# Editing a nanobody against a Streptomyces helix-turn-helix protein

The nanobody in this study covered a surface formed by two helical stretches and the loops that follow them, on a helix-turn-helix domain-containing protein from Streptomyces. The patch was rich in alanine and glycine, with exposed backbone groups, larger nonpolar side chains and some charged residues.

Target sequence: MTEVARSPLGPAGNNVRRNIRRLREQRRWSYRDMEERLARAGRAIPVVALSAIDAGERHVDVDDLVALAAAFGLTPGELLEPPADCETCHGAPPPGFMCMECETSGGRNAPTSVRDMR

Starting nanobody sequence: EVQLVESGGGLVQAGGSLRLSCVASGIGANTNHMAWYRQPPGNERDWVATIVGEYTLYADSVKGRFTVSRDNAKNTLYLQMNSLEPEDTATYYCWDILRDIWGQGTLVTVSS

Numbering runs sequentially along each chain and follows no antibody scheme. All structures and binding effects described here were computed, and none was measured in an experiment. Each candidate carried one edit and was compared with the parent, the best design up to that point.

## 1. W95I

The CDR3 edit W95I was predicted to be advantageous. The binder's tryptophan had rested against target R40, which isoleucine only grazed. New contacts appeared elsewhere: binder H33 met target A70, binder T50 settled against target A41, and binder Y37 hydrogen-bonded to the backbone of target A39. Removing the bulky ring may have let the surfaces sit closer together. This candidate became the parent.

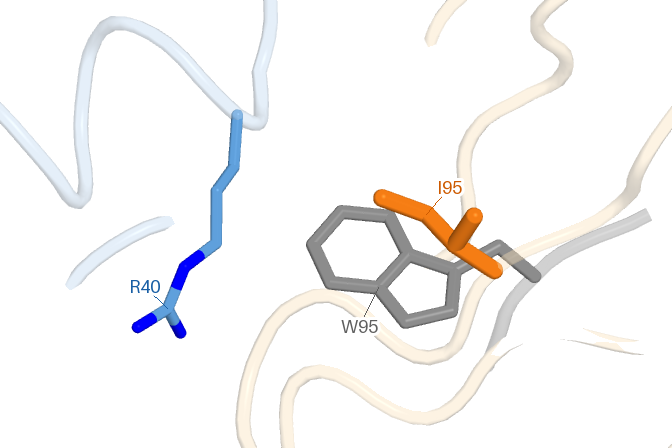
W95I beside target R40, with the old side chain gray, the new one orange and target residues blue, as in all close-ups. These views use one predicted model apiece and draw its polar contacts as dashes; the discussion ignores those that don't recur across predictions.

## 2. H33Y

In CDR1, H33Y was predicted to be tolerated, with no clear change. Histidine had lain against target A70 and G73 and hydrogen-bonded to the L74 backbone. Tyrosine preserved all this, while also touching L74 and bonding to the G73 backbone. Either polar aromatic ring seemed to suit this loop, and the extra contacts brought no evident benefit. H33 stayed.

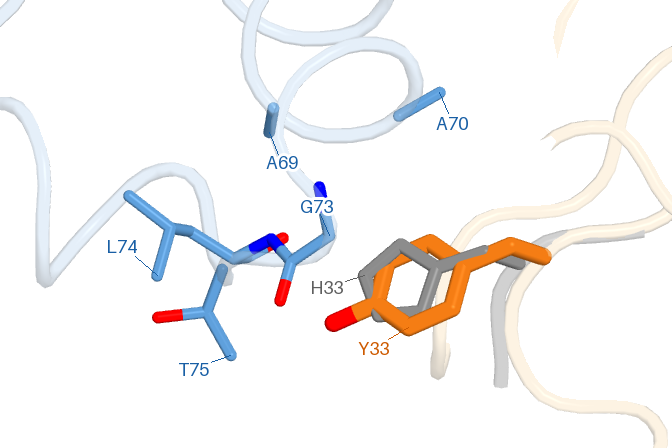
H33Y with target A69, A70, G73, L74 and T75.

## 3. I95Q

A large predicted loss followed I95Q in CDR3. Isoleucine had only brushed target R40, yet with glutamine the complex could not be modelled reliably. That faint contact does not explain the result. Since both tryptophan and isoleucine supported a pose, the position may need nonpolar character, and the parent kept I95.

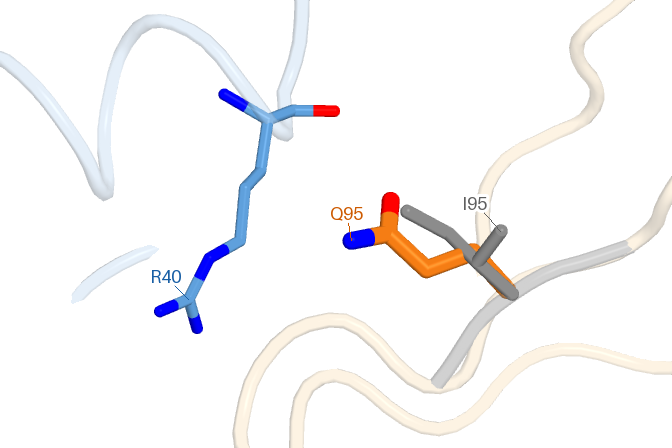
I95Q overlaid on the parent's pose, near target R40.

## 4. D100W

D100W, also in CDR3, was predicted to be severely damaging. The aspartate had lain against target R40 and formed a salt bridge with it. Tryptophan removed the negative charge and added considerable bulk, either of which could explain why no dependable binding geometry emerged. The edit was dropped.

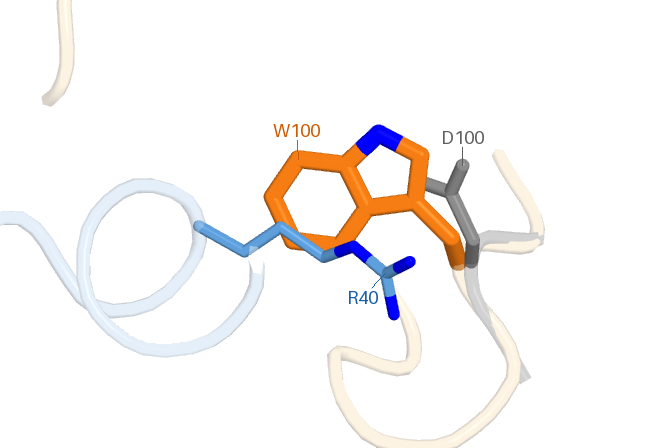
D100W superimposed on the parent's pose, with target R40.

## 5. T50L

For the CDR2 edit T50L, the predicted loss was large. Threonine had both nestled against target A41 and hydrogen-bonded to its backbone. Leucine is bigger and has no hydroxyl, so it probably fitted poorly and left that backbone group without its partner. The candidate's placement was uncertain, and T50 remained.

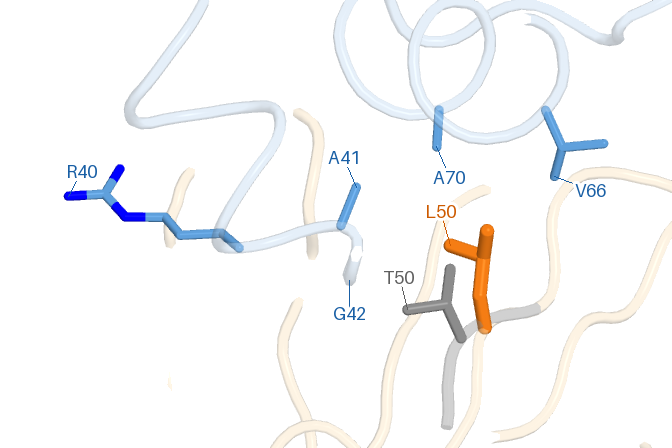
T50L among target R40, A41, G42, V66 and A70.

## 6. L98W

L98W in CDR3 was predicted to be neutral. Leucine had touched target G73, whereas tryptophan extended to R27, W29 and F72 as well, and its backbone hydrogen-bonded to target R37. The contacts do not explain why this broader footprint brought no gain, but they warn against equating more contact with a better design. The parent was unchanged.

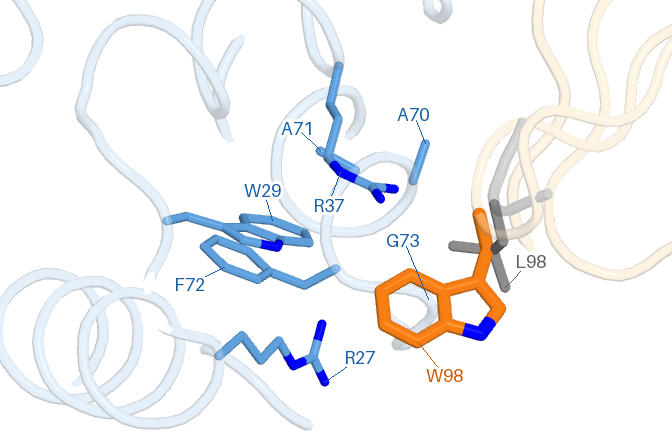
L98W with target residues including R27, W29, R37, F72 and G73.

## 7. L57N

The CDR2 edit L57N was predicted to be very damaging. Leucine had covered target D63, V66 and A67 along one helix. Asparagine is shorter and polar, and likely a poor substitute against the valine and alanine. The complex lost its well-defined arrangement, so L57 was retained.

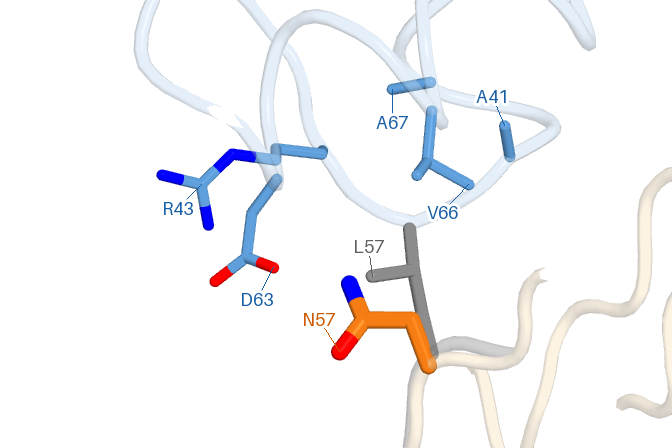
L57N placed on the parent's pose, with target residues including D63, V66 and A67.

## 8. T50I

T50I in CDR2 brought a steep predicted loss. Isoleucine shares threonine's branching close to the backbone, but it is larger and cannot supply the side-chain hydrogen bond to target A41. No trustworthy pose was found, suggesting that branching alone was insufficient. The edit was discarded.

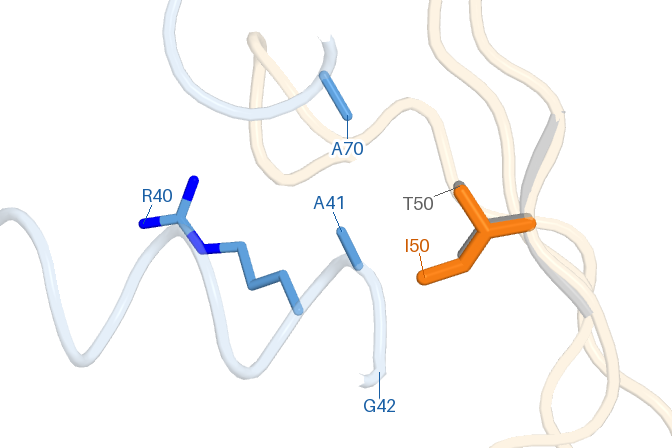
T50I overlaid on the parent's pose, near target R40, A41, G42 and A70.

## 9. D100L

With D100L in CDR3, the predicted loss was again large. Leucine is much closer to aspartate in size than tryptophan is, yet it too left the complex poorly defined. Both edits removed the salt bridge to target R40, making lost charge a likelier explanation than bulk alone. D100 was kept.

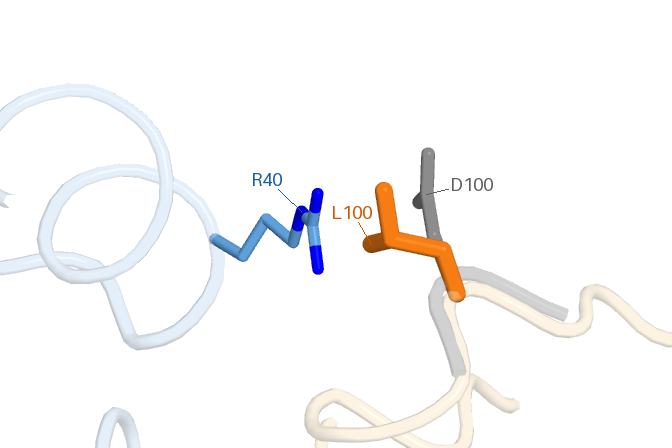
D100L laid onto the parent's pose, beside target R40.

## 10. V52F

V52F, in CDR2, was predicted to be strongly damaging. Valine had fitted against target V66, A69 and A70, a nonpolar helical face. Phenylalanine is also nonpolar, but its ring probably needed more room than the site offered. No reliable complex was obtained, and valine stayed.

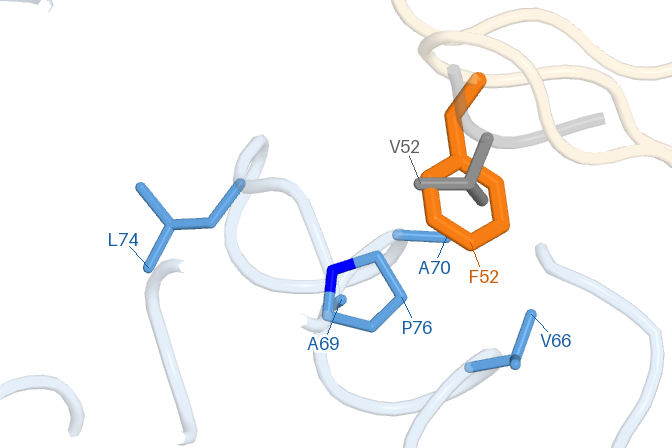
V52F with target V66, A69, A70, L74 and P76.

## 11. T50N

The CDR2 edit T50N produced a major predicted loss, leaving the binder's position in doubt. Asparagine can form hydrogen bonds, but its flat amide differs from threonine's hydroxyl in reach and direction, and it has no methyl group. Polarity alone apparently could not reproduce the fit against target A41. The parent stood.

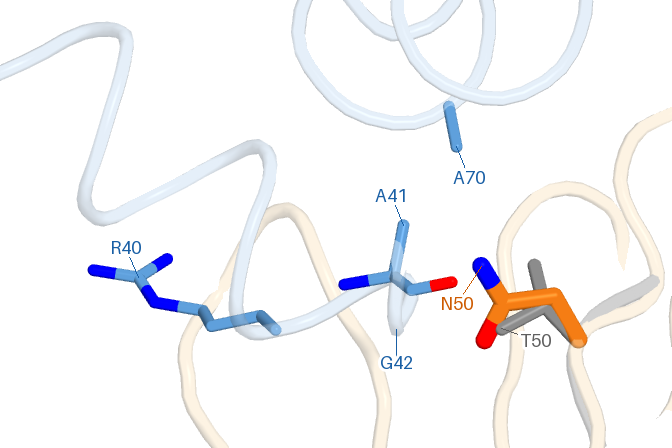
T50N superimposed on the parent's pose, with target R40, A41, G42 and A70.

## 12. L98V

A predicted gain came from L98V in CDR3. Leucine had leaned on target G73, while the shorter valine made only glancing contact with R37, R40, A70 and G73. Such light contacts do not readily explain the gain, although a compact side chain may have let the loop settle more comfortably. This candidate, carrying W95I + L98V, became the parent.

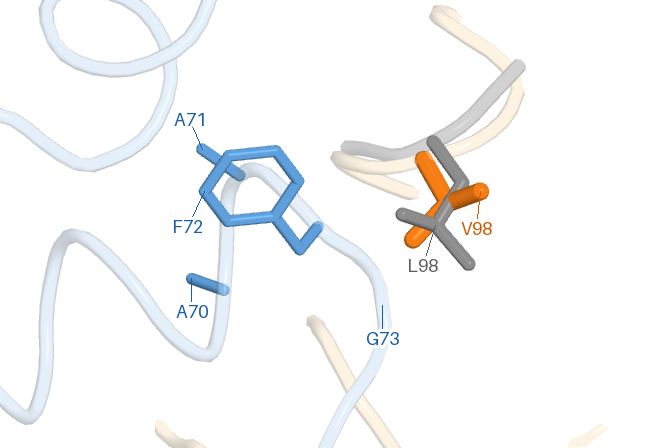
L98V near target A70, A71, F72 and G73.

## 13. T50S

T50S in CDR2 was predicted to be highly damaging. Serine retains the hydroxyl that could bond to the backbone of target A41 and lacks only a methyl group, yet it gave no convincing pose. Taken with leucine, isoleucine and asparagine, this suggested that the site needed threonine's hydroxyl and compact branched shape together. T50 was preserved.

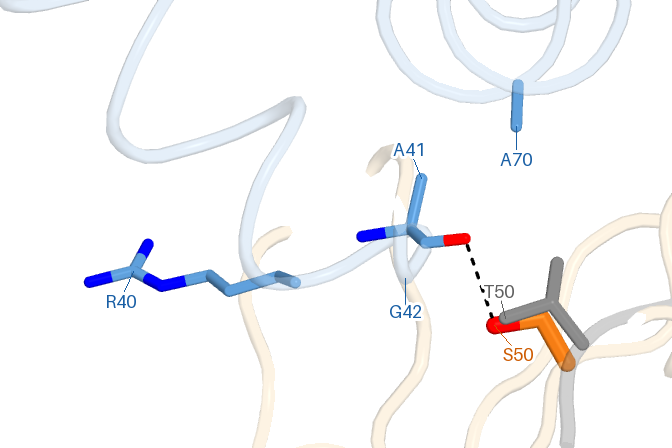
T50S among target R40, A41, G42 and A70.

## 14. Y55K

A heavy predicted loss accompanied Y55K in CDR2. The tyrosine had rested on target V66 and P76, nonpolar residues well suited to a flat aromatic ring. Flexible, charged lysine probably could not cover them in the same way. Its binding mode remained unresolved, and the edit was not adopted.

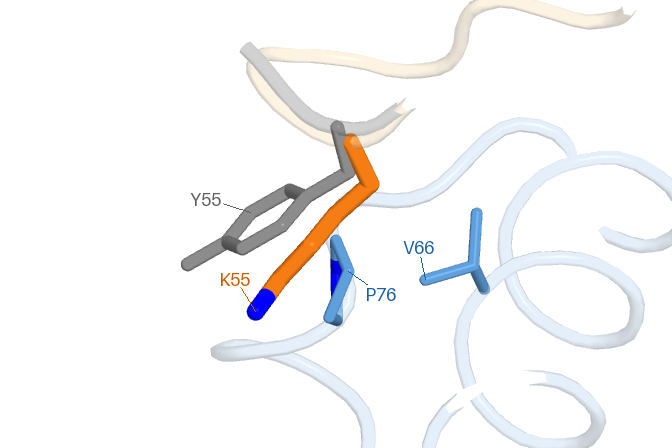
Y55K placed on the parent's pose, with target V66 and P76.

## 15. G53F

G53F in CDR2 was predicted to be advantageous. Glycine had made no lasting contact with the target, whereas phenylalanine lay against target T75. The ring probably used free space beside this loop, in contrast to the apparently tight site at neighboring binder position 52. The parent now became W95I + L98V + G53F.

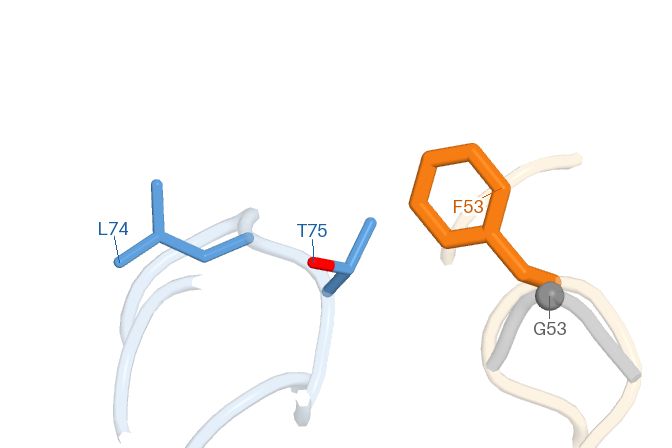
G53F beside target L74 and T75.

## 16. L57A

The CDR2 edit L57A gave a large predicted loss. In this parent, leucine contacted target D63 and V66, and with alanine the complex could not be positioned with confidence. Alanine is nonpolar but short, so this result and the earlier asparagine both pointed to a need for a sizeable hydrophobic side chain. L57 stayed.

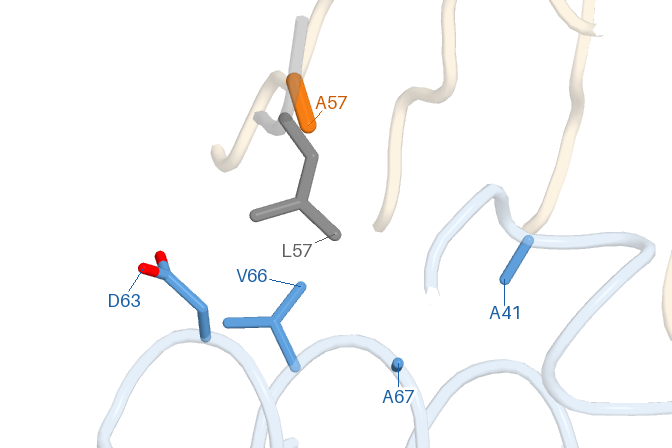
L57A with target A41, D63, V66 and A67.

## 17. R99G

R99G in CDR3 was predicted to be tolerated, without appreciable gain or loss. Neither arginine nor glycine made a persistent contact with the target, which probably explains why such a drastic chemical change mattered so little. The parent kept R99.

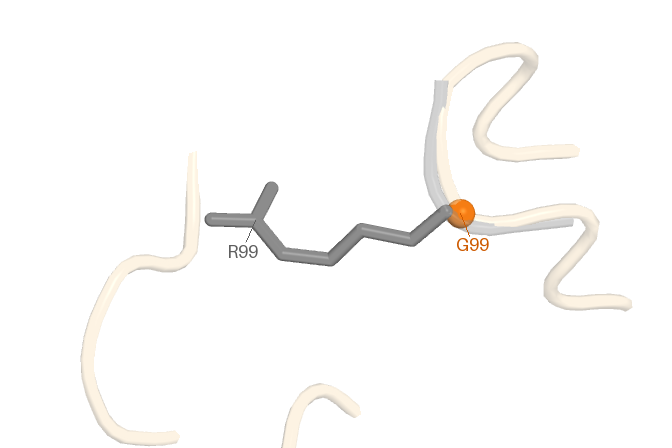
R99G, with no target residue close enough to be drawn.

## 18. V98T

Little predicted change resulted from V98T in CDR3. Valine had skimmed target R40, A70 and G73. The similarly shaped threonine touched G73 and hydrogen-bonded to the A70 backbone, while binder I97 gained contact with target R40. The new bond may merely have repaid the cost of taking a hydroxyl out of water. V98 was retained.

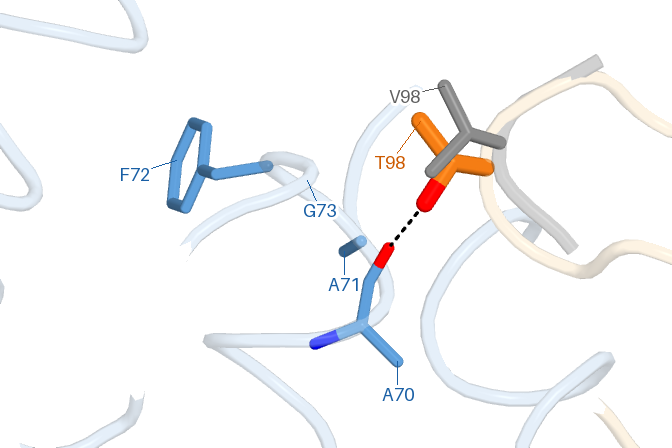
V98T near target A70, A71, F72 and G73.

## 19. I97F

I97F in CDR3 was predicted to be severely damaging. Phenylalanine kept isoleucine's contacts with target A41 and A70, but the hydrogen bond from this residue's backbone to target R40 disappeared. Binder Y37 and W47 also lost their bonds to the backbone of target A39 and A41, respectively, and binder H33 lost its packing against target L74. Binder L57 gained contact with target A67. The larger ring probably shifted the binder out of its close fit, and the edit was rejected.

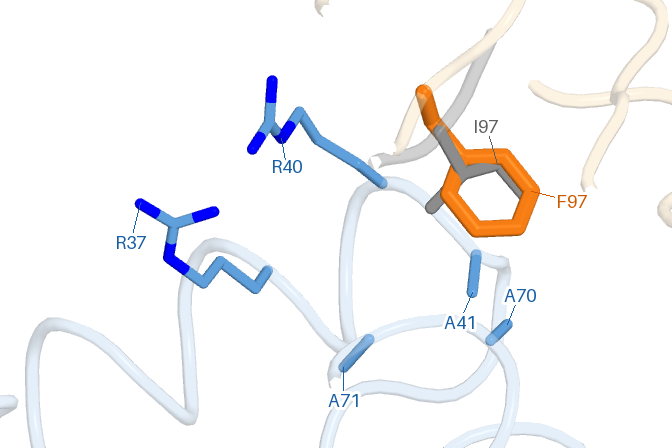
I97F with target R37, R40, A41, A70 and A71.

## The final design

The best design overall carried G53F + W95I + L98V. Its predicted gain over the starting nanobody was large, although the modelled interface was only moderately confident.

Final nanobody sequence: EVQLVESGGGLVQAGGSLRLSCVASGIGANTNHMAWYRQPPGNERDWVATIVFEYTLYADSVKGRFTVSRDNAKNTLYLQMNSLEPEDTATYYCIDIVRDIWGQGTLVTVSS

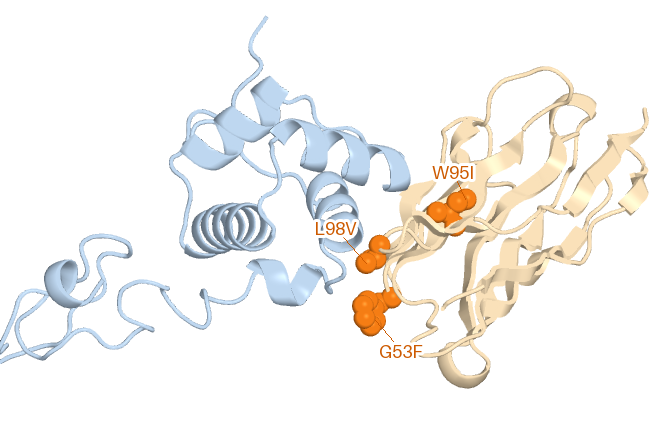
The whole final complex, with the target pale blue, the binder pale orange and the side chains that differ from the start as orange spheres.

## What the predictions favor against this target

Around target A39 to G42, the predictions favor a close fit with backbone hydrogen bonds, supplied by binder T50 and the framework residues Y37 and W47, the latter two untested by edits. Threonine was the only successful side chain tried at binder position 50. Target R40 calls for a negative charge at binder position 100, and it also bonded to the backbone of binder I97.

Along target D63 to P76, the predictions favor nonpolar side chains matched to the available space: binder V52 against V66 and A70, L57 against D63 and V66, Y55 over V66 and P76, and F53 beside T75. Histidine or tyrosine suits binder position 33, next to the target loop. In CDR3, isoleucine is preferred at 95 and 97, valine or threonine suits 98, and 99 appears permissive.

The edits predicted to be worth avoiding are those that replace binder T50, remove the charge at 100, put a large ring at 52 or 97, shorten 57, or introduce a polar amide at 95 or a lysine at 55.